# Side-chain changes in a nanobody against a bacterial DUF3168 protein

A surface that mixes charged side chains, exposed hydrophobic groups and open backbone poses a chemical problem: a binder must cover the greasy parts while replacing the water that it strips from the polar ones. The site studied here, on a bacterial DUF3168 domain-containing protein, presented all three. All structures and outcomes below were computed, and none was measured.

Target sequence: MPTTIIARLSAWLQQEAGGLGLREVRMDGREPAAHPAVVLRLVGSTGNAPLVEQELELRVLAAGARPAELLARLSELTAGIRARISYFCLQQPELRSIRWLETQYPRPAELAGGPVLAASVSRLAMTAIAASAGEVSA

Starting nanobody (VHH) sequence: EVQLVESGGGLVQTGGSLRLSCTASGSIFSFLAMGWYRQVPGTQYELVAGILSDGDIRYEDSVKGRFTISRDNAKNTLYLQMNSLKPEDTGMYYCAGILGQPSRRSWGQGTQVTVSS

Here is the predicted structure of the unmutated complex.
């Protein structure tokens, strides 16, 4: 399974984090300890070499006390991240396309101690020409 | 389908200037990111300047301070102002972008820039 593109995307977003005001960028695993944050997760991979499609989940997380301000901030963060991911795609010669499948905004959750956690959850499909090196493993 | 057409290339002396234009057949605001690539003969494509949908601008180190990317919303056009040109800037210049829905890379046909010593 080629996981290289999601790892490179995560590293790219970590470099971009300061300009976006992100406190944490994670590639799957533990929930972020600091907000605002981004979590990337590989959902699945399909296709046969040389053309591979990877489906990703992108979660953008923000915490705050005031719901309307929080939702506005989340919308700005999500748009900014989407633009940065698109620029990342321009930089990758092997990446043929990115498709934004949907974005959902789950109901915010209260955290212990009073702040509200809001998220946007986007599904993306990235289509790339896989390198001819290496083999695909289950 | 959004088509991109480049113009403004030509022959110029070292130290000279050129302004490249890229006109879109559809709305330039459909792009989440746009940029200028160049291909120096015998090499791979290089993204030298980009502009993101929120207006953020990026340059490769080799052109920073010399090239300026911009958009004109009224003319539906992306520009690359190239100043202090050097022979190593010689190449075919392409406008490209990533559309929002569905996201696809669109390319222009290219415009030649030649910088003589």
């Amino acid at each position: 399974m080629p996981t290289t593109i999601i790892a490179r995307l995560s590293a790219w977003l970590q470099q971009e984090a300061g300009g976006l005001g992100l406190r944490e960028v994670r590639m799957d695993g533990r929930e972020p300890a600091a907000h605002p944050a981004v979590v990337l997760r590989l959902v699945g991979s399909t296709g046969n070499a040389p053309l591979v499609e990877q489906e990703l989940e992108l979660r953008v997380l923000a915490a705050g006390a005031r719901p309307a301000e929080l939702l506005a901030r989340l919308s700005e963060l999500t748009a900014g991240i989407r633009a940065r991911i698109s620029y990342f795609c321009l930089q990758q010669p092997e990446l043929r396309s990115i498709r934004w499948l949907e974005t959902q905004y789950p109901r915010p959750a209260e955290l212990a101690g009073g702040p509200v956690l809001a998220a946007s959850v986007s599904r993306l499909a990235m289509t790339a020409i896989a390198a001819s090196a290496g083999e695909v493993s289950a | 389908e959004v088509q991109l057409v480049e113009s403004g290339g030509g022959l110029v002396q070292t130290g000279g200037s050129l302004r490249l234009s890229c006109t879109a057949s559809g709305s330039i605001f459909s792009f989440l990111a746009m940029g200028w690539y160049r291909q120096v003969p015998g090499t791979q494509y290089e993204l030298v300047a980009g502009i993101l949908s929120d207006g953020d601008i990026r340059y490769e180190d080799s052109v920073k301070g010399r090239f300026t990317i911009s958009r004109d919303n009224a003319k539906n056009t992306l520009y690359l102002q190239m100043n202090s040109l050097k022979p190593e800037d010689t190449g075919m210049y392409y406008c490209a972008g990533i559309l929002g829905q569905p996201s696809r890379r669109s390319w222009g046909q290219g415009t030649q820039v030649t910088v003589s010593s």

Residues are numbered sequentially along each chain, not by an antibody scheme. All mutations were in the binder, whose binding loops are called CDR1, CDR2 and CDR3.

## 1. A33H

When A33H was made in the starting binder, predicted binding went down sharply. In CDR1, A33 had rested against target helix residues S86 and Y87. The mutant could not be placed reliably, probably because an imidazole ring needed more room than the methyl group had occupied.

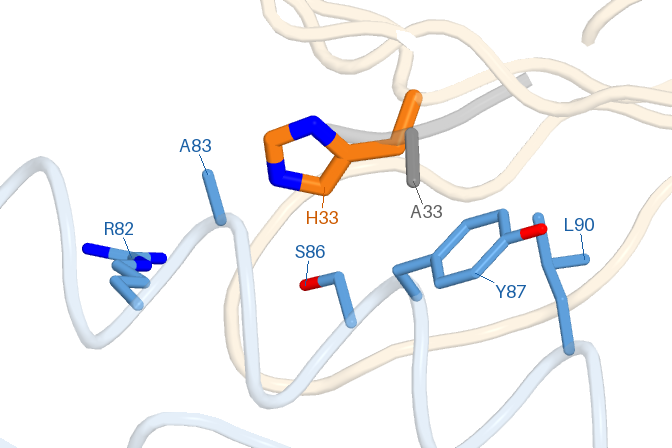
A33H overlaid on the earlier pose near target S86 and Y87, with the old side chain gray, the new one orange and target residues blue. Each close-up shows one of several predicted models, with close polar atoms joined by dashes; the description keeps to bonds found in a majority of the models.

## 2. G50Y/L52S/R58A

In the model, G50Y/L52S/R58A rendered the binder far less sticky toward the target. In CDR2, G50 had grazed target Y87, L52 had covered target A83, R84 and Y87, and R58 had formed a salt bridge with target E16. No dependable complex emerged. Crowding, lost packing and lost charge pairing could each have contributed.

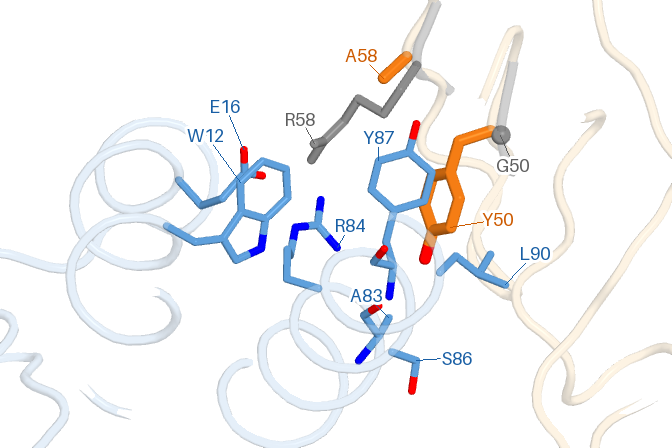
R58A and G50Y overlaid on the earlier pose, with target W12, E16, R84 and Y87.

## 3. D54R

Once the binder acquired D54R, the complex was predicted to be much less stable. D54 in CDR2 had formed a salt bridge with target R84, and the mutant had no well-defined binding mode. Reversing the charge plausibly turned attraction into repulsion.

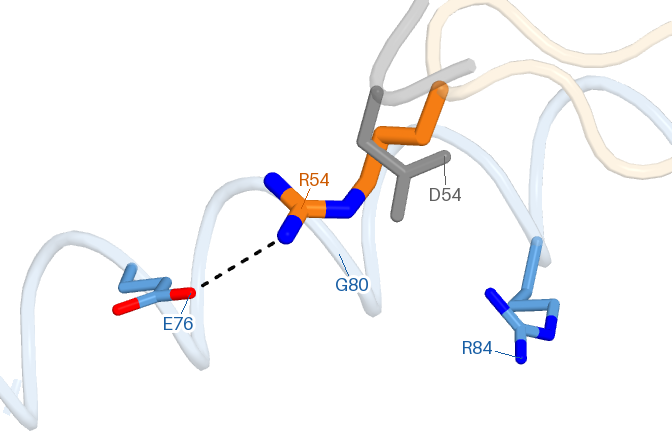
D54R with target E76, G80 and R84.

## 4. S103G

The computed result for S103G was an improvement. S103 in CDR3 had leaned on target strand residue I98 and hydrogen-bonded to its backbone, whereas G103 made a backbone-to-backbone hydrogen bond there. Glycine's flexibility may have helped the loop settle against the strand. This mutant became the best design so far, and S103G was carried forward.

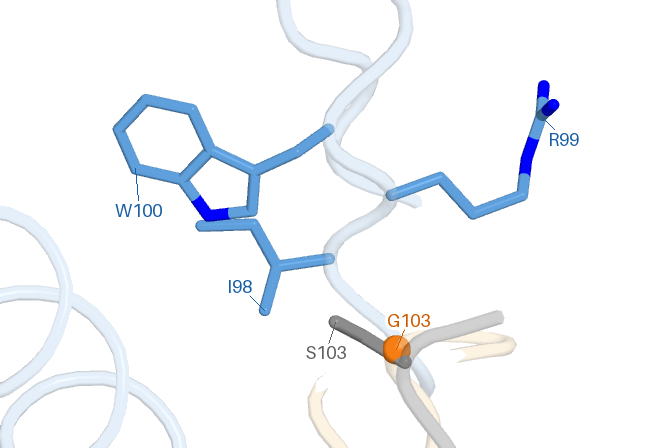
S103G with target I98, R99 and W100.

## 5. L32K/D56N/R104S

For L32K/D56N/R104S, predicted binding was far lower than for the S103G design. Binder L32 had lain against target R82 and S86, binder D56 had paired with target R84, and binder R104 had only brushed the target strand. The mutant's placement was uncertain. A lysine beside target R82 may have been repelled, but that mutation was not tested alone.

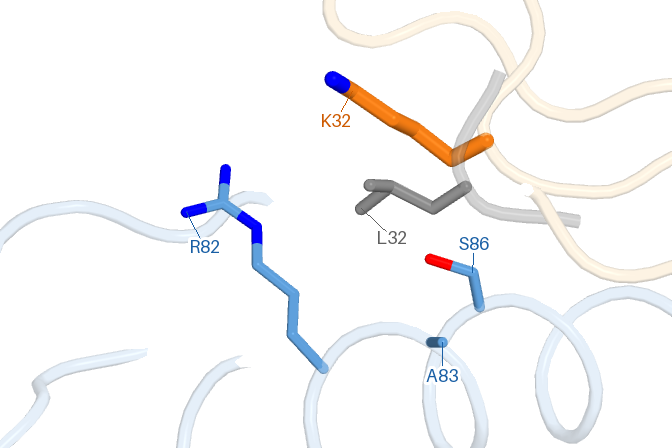
L32K with target R82, A83 and S86.

## 6. D54S

The D54S change hurt predicted binding severely. The salt bridge to target R84 disappeared, and serine found no lasting contact. Elsewhere, binder R105 gained a backbone hydrogen bond with target R96, and binder D56 no longer sat near the like charge of target E16, but these shifts did not compensate. Together with D54R, this suggested that the carboxylate itself mattered.

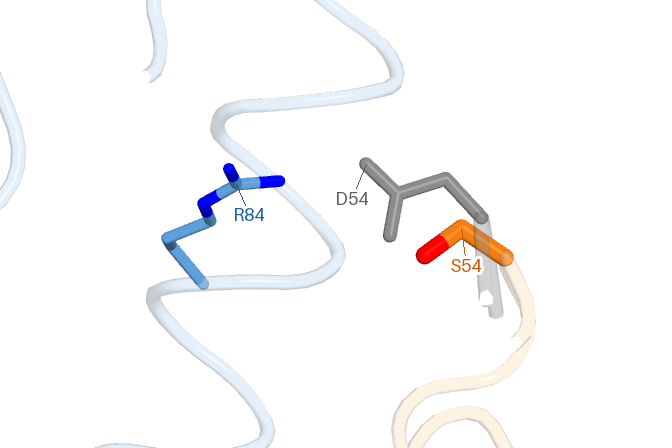
D54S with target R84.

## 7. D54E/R58D/R105Y

When D54E/R58D/R105Y was introduced, computed binding fell steeply. Binder D54 and R58 had paired with target R84 and E16, respectively, while R105 in CDR3 had hydrogen-bonded to the backbone of target C89 and L95. No reliable arrangement was found. An aspartate facing target E16 was one likely liability, although the three effects could not be separated.

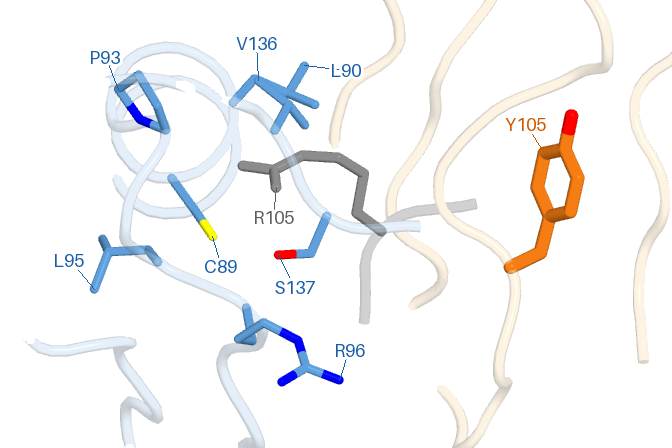
R105Y overlaid on the earlier pose, with target C89, L90, L95 and R96.

## 8. L52T

L52T left the modelled binder less sticky toward the target. Threonine still touched target A83 and Y87 but lost leucine's contact with target R84, while binder A33 gained one with target L90. The shorter, more polar side chain probably covered this stretch of helix less well.

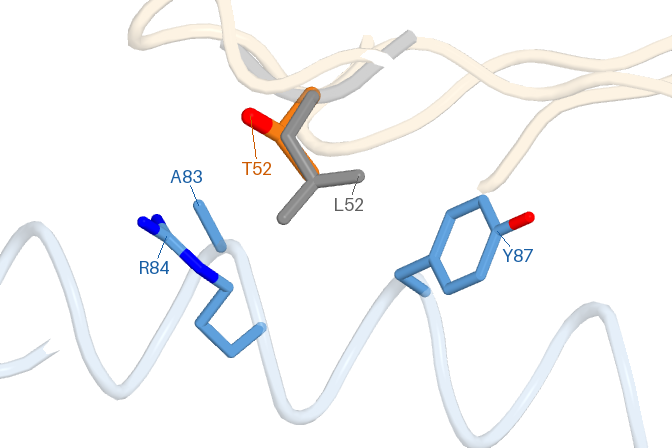
L52T with target A83, R84 and Y87.

## 9. L52I/R58H/I98N

With L52I/R58H/I98N, the complex was expected to be far less stable. Binder I52 kept leucine's partners. Binder H58 touched target W12 and Y87, but offered target E16 a hydrogen bond in place of a salt bridge. In CDR3, N98 kept its packing and added a hydrogen bond to the backbone of target S86.

Binder G100 and G103, however, lost their backbone hydrogen bonds to target R82 and I98. Both the missing charge pair and a disturbed CDR3 may have been costly.

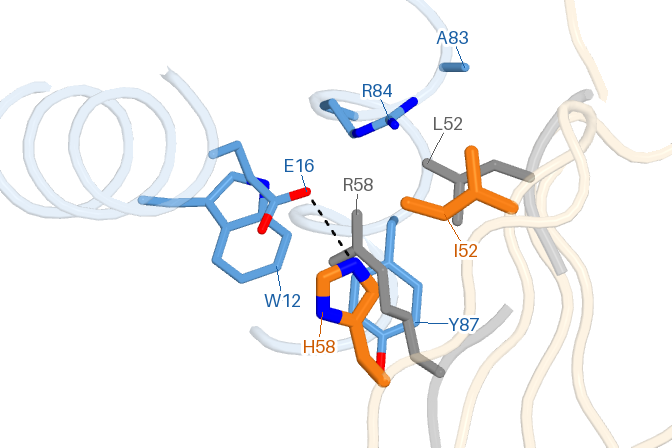
L52I and R58H with target W12, E16, A83, R84 and Y87.

## 10. I98Y

The computed result for I98Y was a roughly neutral change. Tyrosine preserved isoleucine's packing against target S86, C89 and L90 and added a hydrogen bond to the backbone of target L95. That bond may only have repaid the cost of taking the hydroxyl out of water. The mutation was not kept.

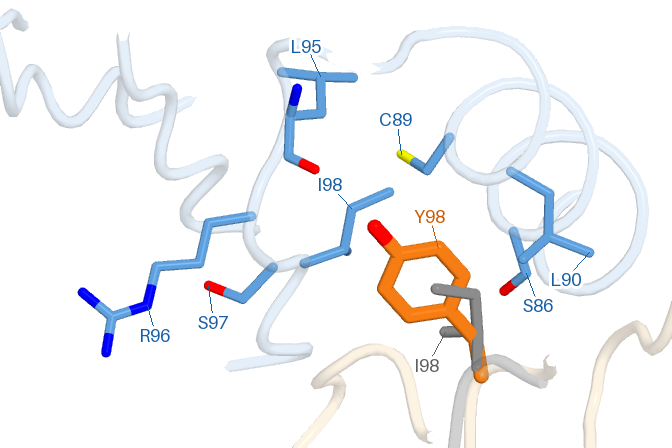
Binder mutation I98Y with target S86, C89, L90 and L95.

## 11. R58G

For R58G, modelled binding was much lower. Arginine had paired with target E16 and lain against target Y87, and without it the binder had no clear position. Those contacts apparently outweighed any repulsion from nearby target R84, though glycine may also have loosened the binder's backbone.

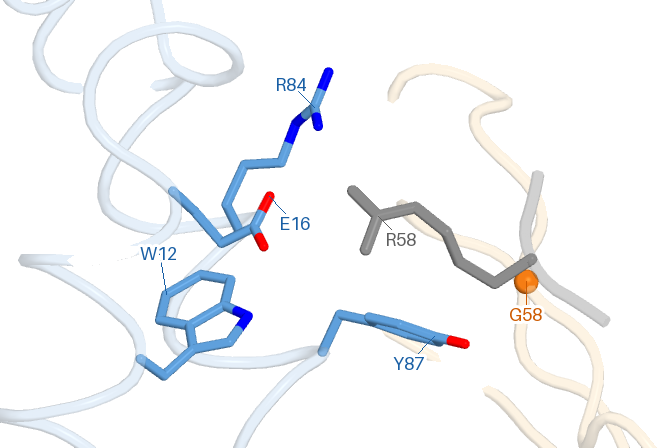
R58G with target W12, E16, R84 and Y87.

## 12. G50K/L52I/I98L

The G50K/L52I/I98L change greatly weakened predicted binding. Binder G50 and L52 had both bordered target Y87, and binder I98 had contacted target S86, C89 and L90. The mutant gave no trustworthy structure of the complex. Lysine in place of glycine was the most drastic substitution, but the two conservative ones could not be cleared of blame.

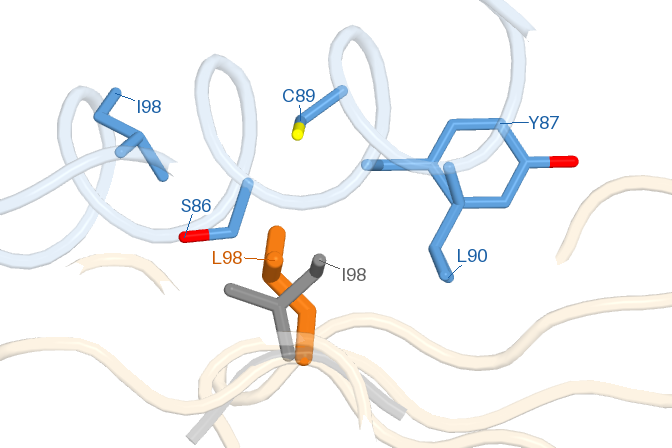
Binder mutation I98L overlaid on the earlier pose, with target S86, C89 and L90.

## 13. L52F

When L52F was made, predicted binding dropped a long way. Leucine had fitted among target A83, R84 and Y87, whereas the mutant could not be positioned with confidence. Phenylalanine is also hydrophobic, so its larger, rigid ring was the likelier problem.

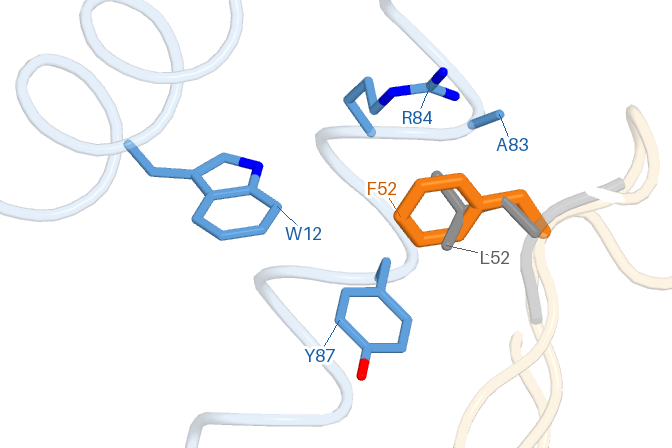
L52F with target W12, A83, R84 and Y87.

## 14. L52Y

L52Y rendered the binder much less sticky in the prediction. No dependable contacts replaced those of leucine with target A83, R84 and Y87. With threonine and both aromatic rings faring poorly, this position appeared to suit a medium-sized aliphatic group.

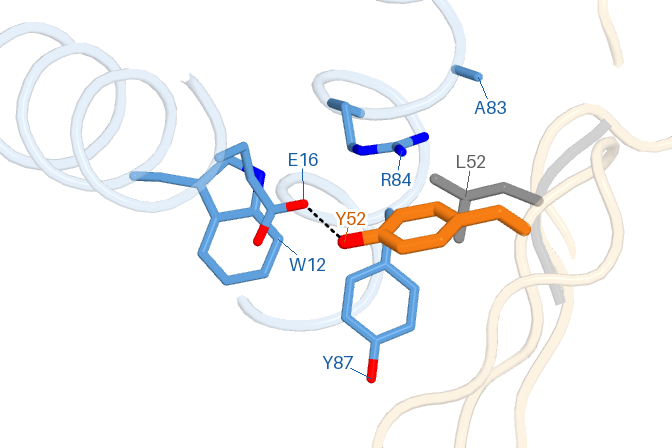
L52Y with target W12, E16, A83, R84 and Y87.

## 15. D56T/R58K/R105K

Once the binder acquired D56T/R58K/R105K, the complex was predicted to be more stable. Binder T56 made a hydrogen bond to target R84 instead of a salt bridge, and no longer put a negative charge near target E16. Binder K58 kept the salt bridge to target E16 and the packing against target Y87, added contact with target W12, and avoided arginine's close approach to target R84.

Binder K105 retained hydrogen bonds to the backbone of target C89 and L95, added others to that of target Q92 and R96, and lay against target C89 as well as L90. Reduced repulsion and fuller backbone bonding were both plausible causes, and no single mutation could be credited. All three joined S103G in the best design so far.

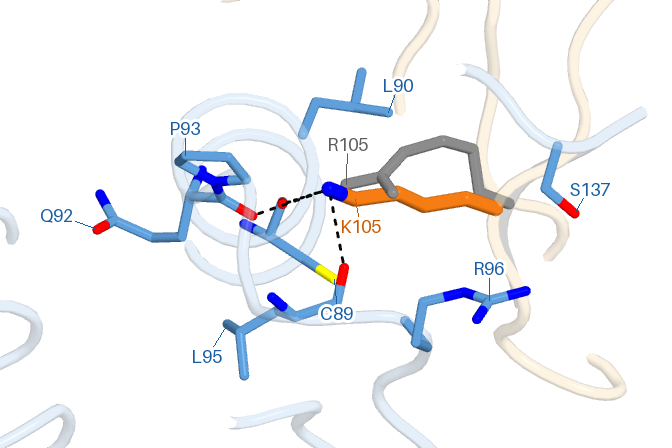
R105K with target C89, L90, Q92, L95 and R96.

## 16. S53D

The computed result for S53D, added to those four mutations, was a setback. Serine and aspartate at this CDR2 position both made only glancing contact with target A83, so the contacts did not explain the loss. Serine was retained.

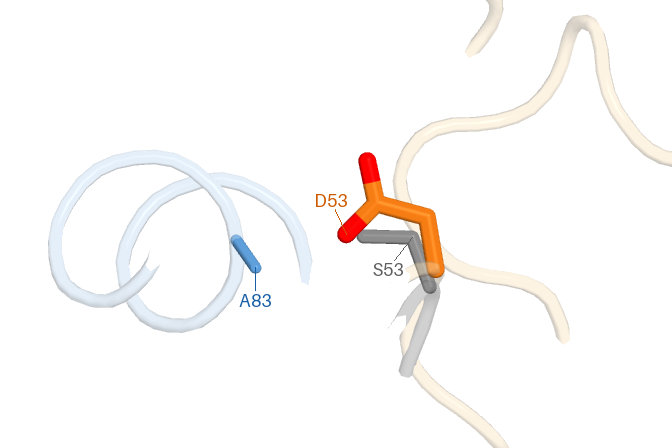
S53D with target A83.

## The best design and what the target favored

The best design overall carried D56T/R58K/S103G/R105K. It was predicted to bind better than the starting nanobody, and its interface was modelled with confidence.

Final sequence: EVQLVESGGGLVQTGGSLRLSCTASGSIFSFLAMGWYRQVPGTQYELVAGILSDGTIKYEDSVKGRFTISRDNAKNTLYLQMNSLKPEDTGMYYCAGILGQPGRKSWGQGTQVTVSS

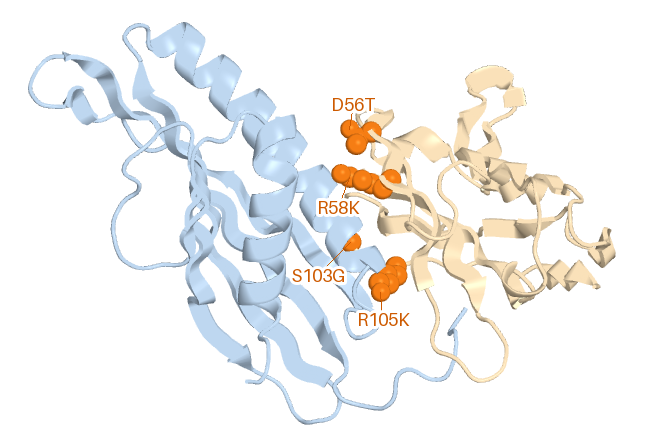
The whole final complex, with the target pale blue, the binder pale orange and the side chains that differ from the start as orange spheres.

The predictions favored a close-fitting, largely hydrophobic cover over the target helix around S86, Y87 and L90, supplied by binder L32, A33, L52 and I98 with framework Y37 and L47. Binder position 33 suited a small side chain and position 52 suited leucine, while position 98 accepted either isoleucine or tyrosine.

Around this cover, they favored an acid at binder position 54 for target R84 and a positive charge at position 58 for target E16. The best combination placed lysine at 58, neutral threonine at 56 and another lysine at 105, where it bonded to exposed target backbone. Glycine was preferred to serine at binder position 103, beside the target strand.

The predictions argued against histidine at binder position 33, aromatic or small polar residues at 52, aspartate at 53, and removing the charge at either 54 or 58.